Engineer: The target is Methyltransferase type 12, from the Terrabacteria group.

Target sequence: MQHQDHVQLIHQGISAPGGTWADLGSGGGAFTLALANLLGSGAHIYSVDQDKRALQEQARAMRARFPAVAVEYIVADFTRLLNLPPLDGILLANSLHFVRHKGAVLDQLRSYLRPGGSLLLIEYNADHGNPWVPYPLSYPTWEKLAQQHGFGSTRLLATVPSRFLREMYAALSIMF

Starting minibinder: LRELFEHIVKSFKGPDDAYNELQNKLADMIAAGASEKDIEMLREFIKAMDAKVKRQARREMGLQ

A model of the two together, with the target as the first chain:
Amino acid sequence: MQHQDHVQLIHQGISAPGGTWADLGSGGGAFTLALANLLGSGAHIYSVDQDKRALQEQARAMRARFPAVAVEYIVADFTRLLNLPPLDGILLANSLHFVRHKGAVLDQLRSYLRPGGSLLLIEYNADHGNPWVPYPLSYPTWEKLAQQHGFGSTRLLATVPSRFLREMYAALSIMF
Amino acid sequence: LRELFEHIVKSFKGPDDAYNELQNKLADMIAAGASEKDIEMLREFIKAMDAKVKRQARREMGLQ
Repeated sequence: MQHQDHVQLIHQGISAPGGTWADLGSGGGAFTLALANLLGSGAHIYSVDQDKRALQEQARAMRARFPAVAVEYIVADFTRLLNLPPLDGILLANSLHFVRHKGAVLDQLRSYLRPGGSLLLIEYNADHGNPWVPYPLSYPTWEKLAQQHGFGSTRLLATVPSRFLREMYAALSIMF
Repeated sequence: LRELFEHIVKSFKGPDDAYNELQNKLADMIAAGASEKDIEMLREFIKAMDAKVKRQARREMGLQ
């Protein structure tokens, strides 16, 4: 996917510019760039990944394309407790499929969000993984899991075909 | 060189974006006049990436 494709996949999950967001498992920043485009210069983004080299590459790309967007880069494992300010939203873009036991992570994410905060998920629409996508979850499985962990009003925003596992989807849930 | 390709895959959390970046890299290497050996190495890396997914899909079908 190109930058515009990443933007189109998530744009319906972002109804207002600005705010404080975390991108958890952001990697090289393909979706971080899309998030910055949609939120604009009033936003503050906490970009979290274990891969320091990937975050350095992301930081160069973000400075080049969106120099006015405030970004904090954190080298960390997002499955562990993070020191984050109260958030308006969380992006999990292709990062949750590396987590086998998702429930505890979801409970932890609720602790970072302001009431009514957004959880925006991009994942593979399948319940059986492969070597590249070990622990995916289909949209129906996600909707049920999210509800069990305090994320309701889940809706399917978009789908994009995948060469590797059926399709990707974007979904928005609201913390309750 | 192989380490670079593996880093590209790791940096993109989804295999579809990784695949697209490797294809862009292949096109760039061809345009820059990279050696046939290096071009073939990247082609084989991309092919192996596809083959791994297909093998896993066949195994899952056999279990159903």

Analyst: Every structure and effect on binding described here is computed, not measured.

Engineer: The first round changes binder glutamate 21, which has no steady target contact, to arginine. How does it fare against the start?

Analyst: About equally, by prediction, so the start remains the running best. Arg21 forms a salt bridge with target Glu57, but binder Lys13 loses one with target Asp49, which may cancel the benefit.

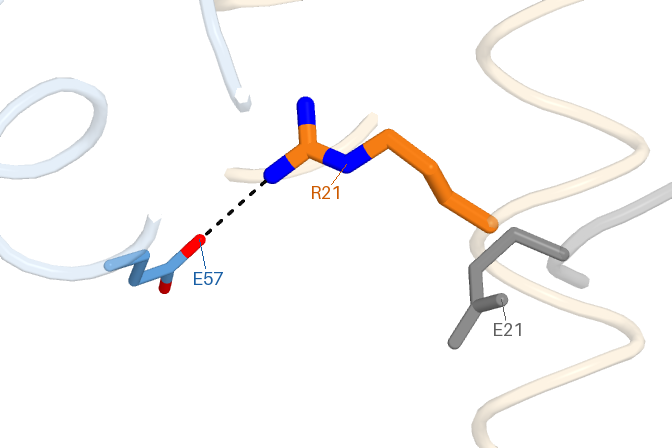
Glutamate 21 to arginine beside target Glu57, with the old side chain gray, the new one orange and target residues blue. These views use one predicted model apiece and draw its polar contacts as dashes; the text goes by what most predictions agree on, which may be fewer bonds.

Engineer: Next come lysine 10 to glutamine and aspartate 17 to lysine. Lys10 pairs with target Asp51, and Asp17 hydrogen-bonds to target Met1 and His6. Gain, loss, or wash?

Analyst: A large predicted loss, with no reliable placement of the binder. Removing a salt bridge or reversing a charge could each be responsible.

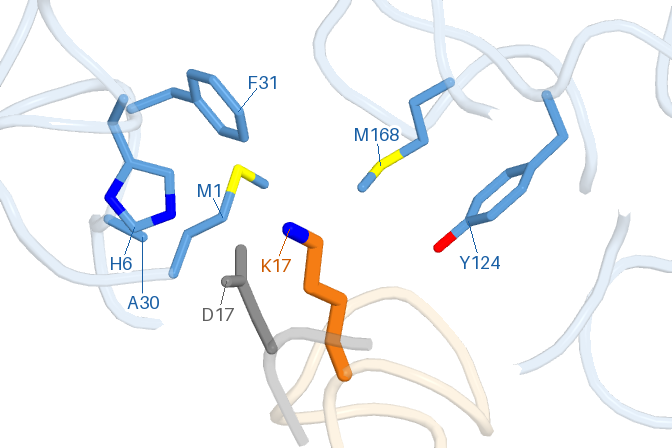
Aspartate 17 to lysine, overlaid on the earlier pose near target Met1 and His6.

Engineer: Now leucine 4 to glutamate and valine 53 to alanine. Leu4 grazes target Arg53, while Val53 rests against target Trp132 and Phe164. Would this bind less well?

Analyst: No, it is predicted to bind better and becomes the running best. Glu4 forms a salt bridge with target Arg53, and Ala53 keeps both aromatic contacts. The charge pairing may help, but neither substitution is isolated.

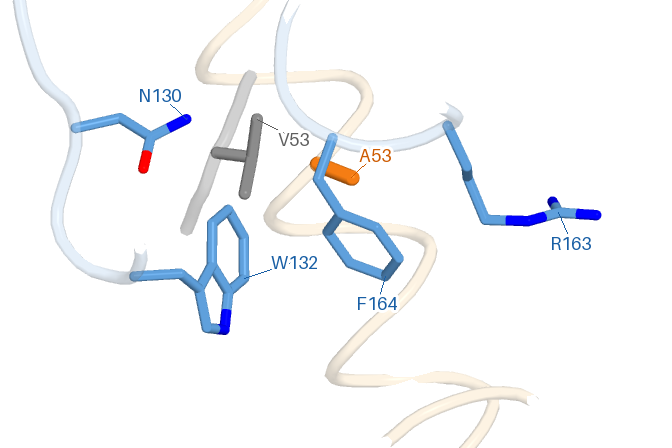
Valine 53 to alanine beside target Trp132 and Phe164.

Engineer: Take aspartate 16 to histidine with aspartate 17 to threonine. Asp16 hydrogen-bonds to the target's Tyr124, Ser162 and Arg163 backbone, and Asp17 to its His6. Is that an improvement?

Analyst: No, a large predicted step backward, leaving no trustworthy pose. A compact carboxylate probably suits the polar site around Asp16 better than a ring, though either change could contribute.

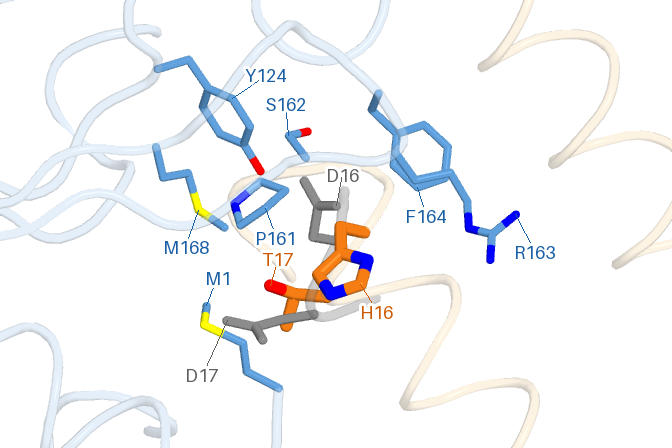
Aspartate 16 to histidine and aspartate 17 to threonine, overlaid on the earlier pose near target Met1, Tyr124 and Ser162.

Engineer: Is binding worse or better with asparagine 20 to aspartate and methionine 49 to glutamine? Asn20 hydrogen-bonds to the target's Met1 backbone, and Met49 lies against its Trp132 and Phe164.

Analyst: Worse, in the prediction. Asp20 keeps the bond, but Gln49 only skims those rings. A polar amide probably covers them less well than methionine.

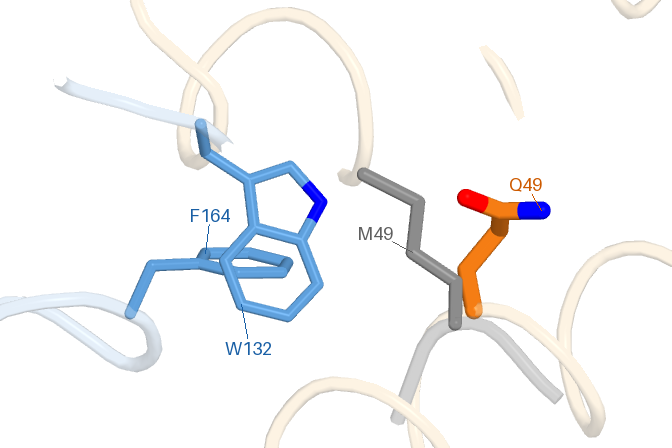
Methionine 49 to glutamine beside target Trp132 and Phe164.

Engineer: Glutamate 21 to arginine returns, now alongside binder Glu4 and Ala53. Glu21 still has no steady partner. How does it fare?

Analyst: It is predicted to fare worse. Arg21 again pairs with target Glu57, but binder Glu4 loses its salt bridge, and binder His7 its hydrogen bonds to target Arg53 and Glu57. The new pair seems to compete with existing contacts in both backgrounds.

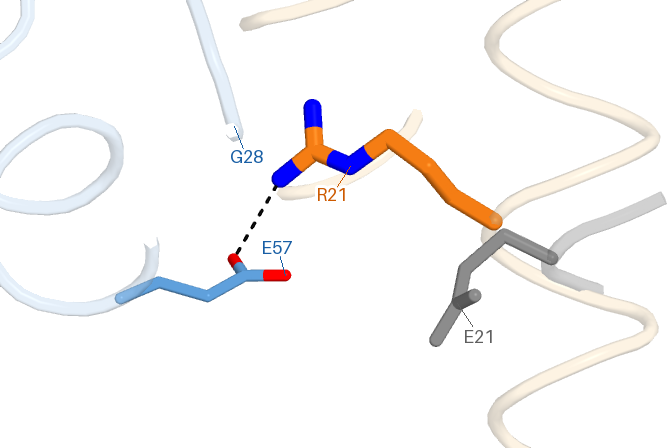
Glutamate 21 to arginine with target Gly28 and Glu57.

Engineer: Quick check on aspartate 17 to asparagine alone, where Asp17 touches and hydrogen-bonds to target His6: gain, loss, or wash?

Analyst: A predicted loss. Asn17 keeps the hydrogen bond, while binder Met49 and Lys52 lose contact with target Trp132 and Pro131, respectively. Since the size hardly changes, the negative charge likely matters.

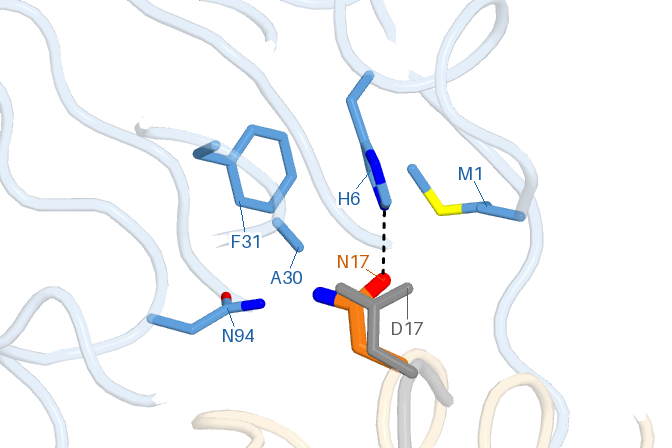
Aspartate 17 to asparagine near target Met1 and His6.

Engineer: Next, aspartate 17 to serine with asparagine 20 to aspartate. The originals hydrogen-bond to target His6 and Met1, respectively. Would this bind less well?

Analyst: Yes, less well, as modelled. Asp20 holds on to target Met1, but Ser17 gives up target His6 and only brushes target Asn94. That fits a preference for aspartate at 17, without isolating it.

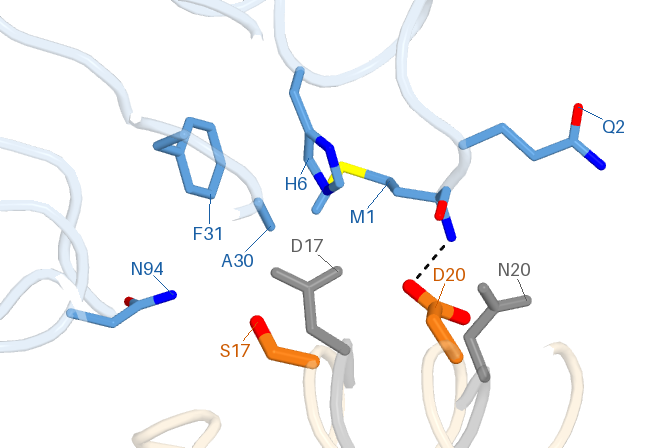
Aspartate 17 to serine and asparagine 20 to aspartate near target Met1, His6 and Asn94.

Engineer: In the binder's third helix, take alanine 57 to isoleucine and glutamate 60 to alanine. Ala57 has no steady contact, and Glu60 grazes target Leu165. Is this an improvement?

Analyst: Yes, a predicted improvement, and both carry forward. Ile57 lightly touches target Arg163 and Phe164, while Ala60 has no steady partner. Extra nonpolar surface may help, but such faint contacts explain little.

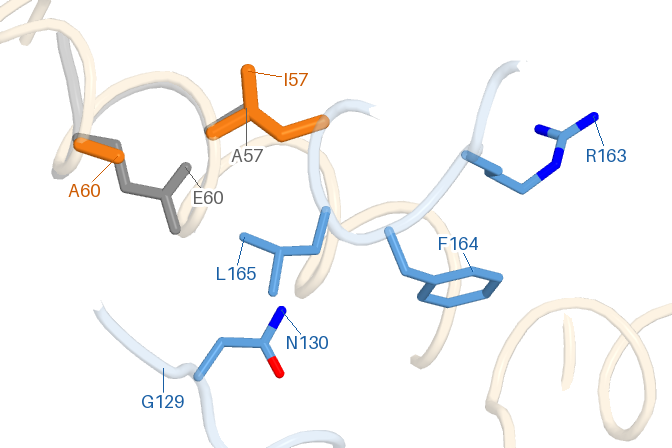
Alanine 57 to isoleucine and glutamate 60 to alanine near target Arg163, Phe164 and Leu165.

Engineer: Is binding worse or better with asparagine 20 to aspartate alone? Asn20 now just brushes target Met1 and Gln2.

Analyst: Neither; predicted binding is about unchanged, and the running best stays. Asp20 hydrogen-bonds to the target's Met1 backbone. This tolerance suggests that Gln49 and Ser17 caused the earlier losses, though the background differs.

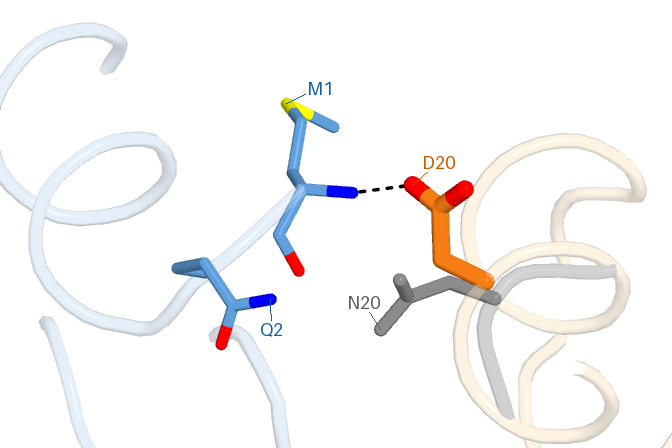
Asparagine 20 to aspartate beside target Met1 and Gln2.

Engineer: This round combines aspartate 17 to asparagine and methionine 49 to glutamine. Asp17 bonds to target Met1 and His6, and Met49 covers target Trp132 and Phe164. How does it fare?

Analyst: Worse, by prediction. Asn17 has no lasting contact and Gln49 scarcely reaches target Trp132, so both sites probably suffer.

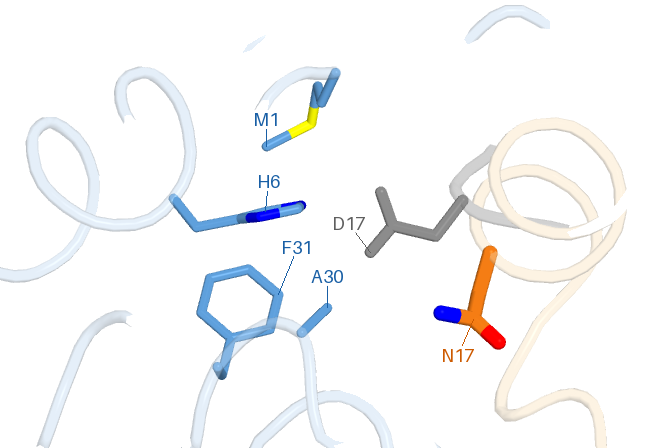
Aspartate 17 to asparagine with target Met1, His6, Ala30 and Phe31.

Engineer: Now aspartate 16 to tyrosine and glutamine 56 to asparagine. Asp16 bonds to target Tyr124, Ser162 and Arg163, and Gln56 leans on target Pro131. Gain, loss, or wash?

Analyst: A large computed loss, without a dependable pose. Both variants with a ring replacing Asp16 fare badly, suggesting crowding or lost hydrogen bonds, although each carries a second substitution.

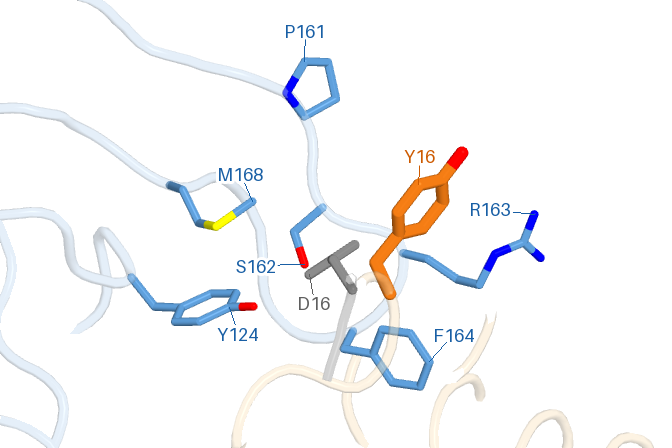
Aspartate 16 to tyrosine, overlaid on the earlier pose near target Tyr124, Ser162 and Arg163.

Engineer: Phenylalanine 12 to alanine changes a binder loop residue with no steady target contact. Would it bind less well?

Analyst: No, it is predicted to bind far better and becomes the running best. Ala12 only grazes target Phe98. Binder Glu3 replaces Glu4 as partner to target Arg53, and binder His7 and Val9 gain contacts with target Asp51 and Trp132, respectively. Removing the ring may let the first helix settle differently; alanine's own contact doesn't explain the gain.

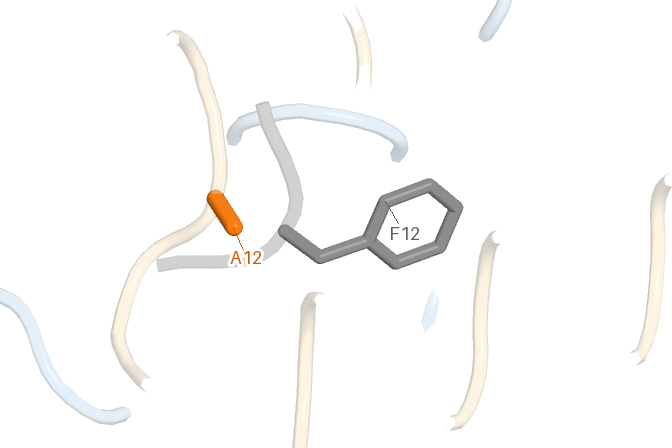
Phenylalanine 12 to alanine, with no target residue near enough to draw.

Engineer: Consider alanine 53 to methionine with glutamine 64 to valine. Ala53 sits against target Trp132 and Phe164, and Gln64 has no steady partner. Is that an improvement?

Analyst: No, it's predicted to be on par and isn't kept. Met53 meets the same rings and Val64 stays free, so extra bulk at 53 appears to add little.

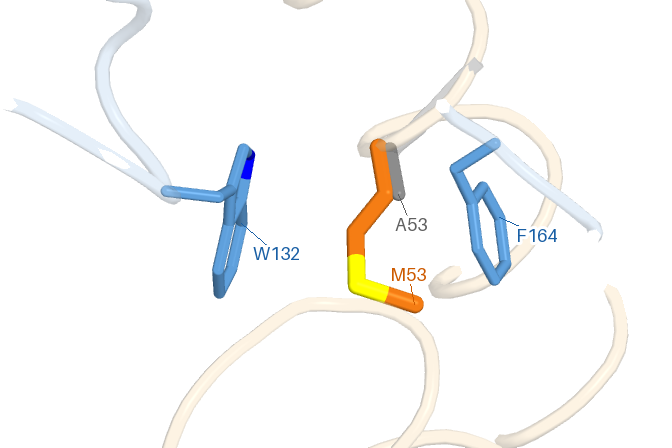
Alanine 53 to methionine beside target Trp132 and Phe164.

Engineer: Is binding worse or better with glutamine 56 to methionine? Gln56 now hydrogen-bonds to target Trp132.

Analyst: Worse, as computed. Met56 lies against target Pro131 and Trp132, but the hydrogen bond disappears and binder Ile57 loses that tryptophan. The new packing apparently cannot make up the difference.

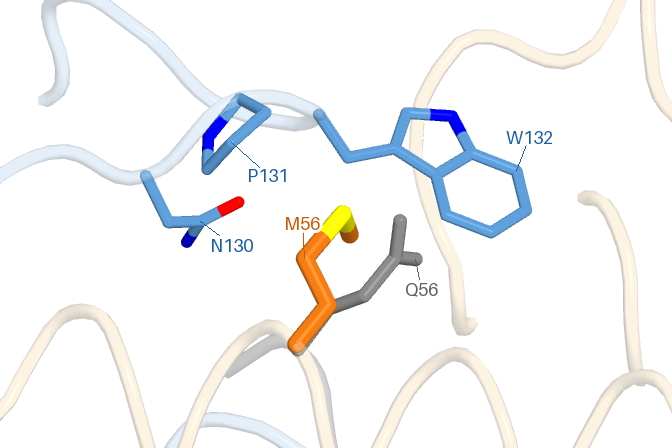
Glutamine 56 to methionine near target Asn130, Pro131 and Trp132.

Engineer: Take serine 11 to histidine with glutamine 64 to threonine. Ser11 skims target Asp51, and Gln64 remains free. How does it fare?

Analyst: About equally in the prediction, so the running best stays. His11 rests against target Asp51, seemingly to little effect, and Thr64 finds no steady partner.

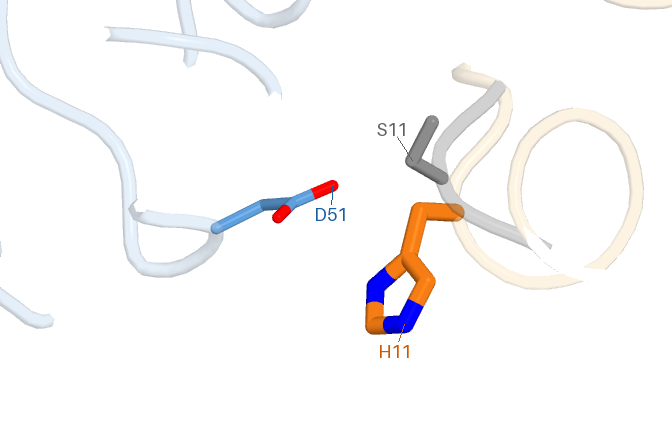
Serine 11 to histidine beside target Asp51.

Engineer: Which design is best overall?

Analyst: The one combining leucine 4 to glutamate, phenylalanine 12 to alanine, valine 53 to alanine, alanine 57 to isoleucine and glutamate 60 to alanine. It is predicted to bind far better than the start, with a confidently modelled interface.

Its sequence: LREEFEHIVKSAKGPDDAYNELQNKLADMIAAGASEKDIEMLREFIKAMDAKAKRQIRRAMGLQ

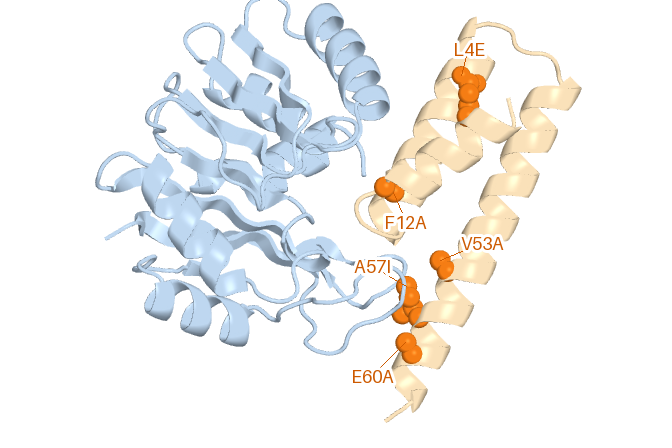
The whole final complex, with the target pale blue, the binder pale orange and side chains that differ from the start as orange spheres.

Engineer: What does this target want from a binder?

Analyst: The predictions favor nonpolar cover for the target's Trp132 and Phe164 patch, from binder Val9, Pro15, Tyr19, Met49, Ala53 and Ile57, with Gln56 supplying a hydrogen bond.

They also favor matched polar partners. Binder Asp16 bonds to target Tyr124, Ser162 and the Arg163 backbone, while binder Glu3, Lys13 and Asp50 pair with target Arg53, Asp49 and Arg163, respectively. On the binder, small alanine is preferred to phenylalanine at 12, and aspartate is preferred at 17, although it shows no steady contact in the final complex. Positions 11, 20 and 64 appear tolerant.

The predictions argue against rings at binder position 16, glutamine at 49, methionine at 56, and a new salt bridge from 21 that costs existing contacts.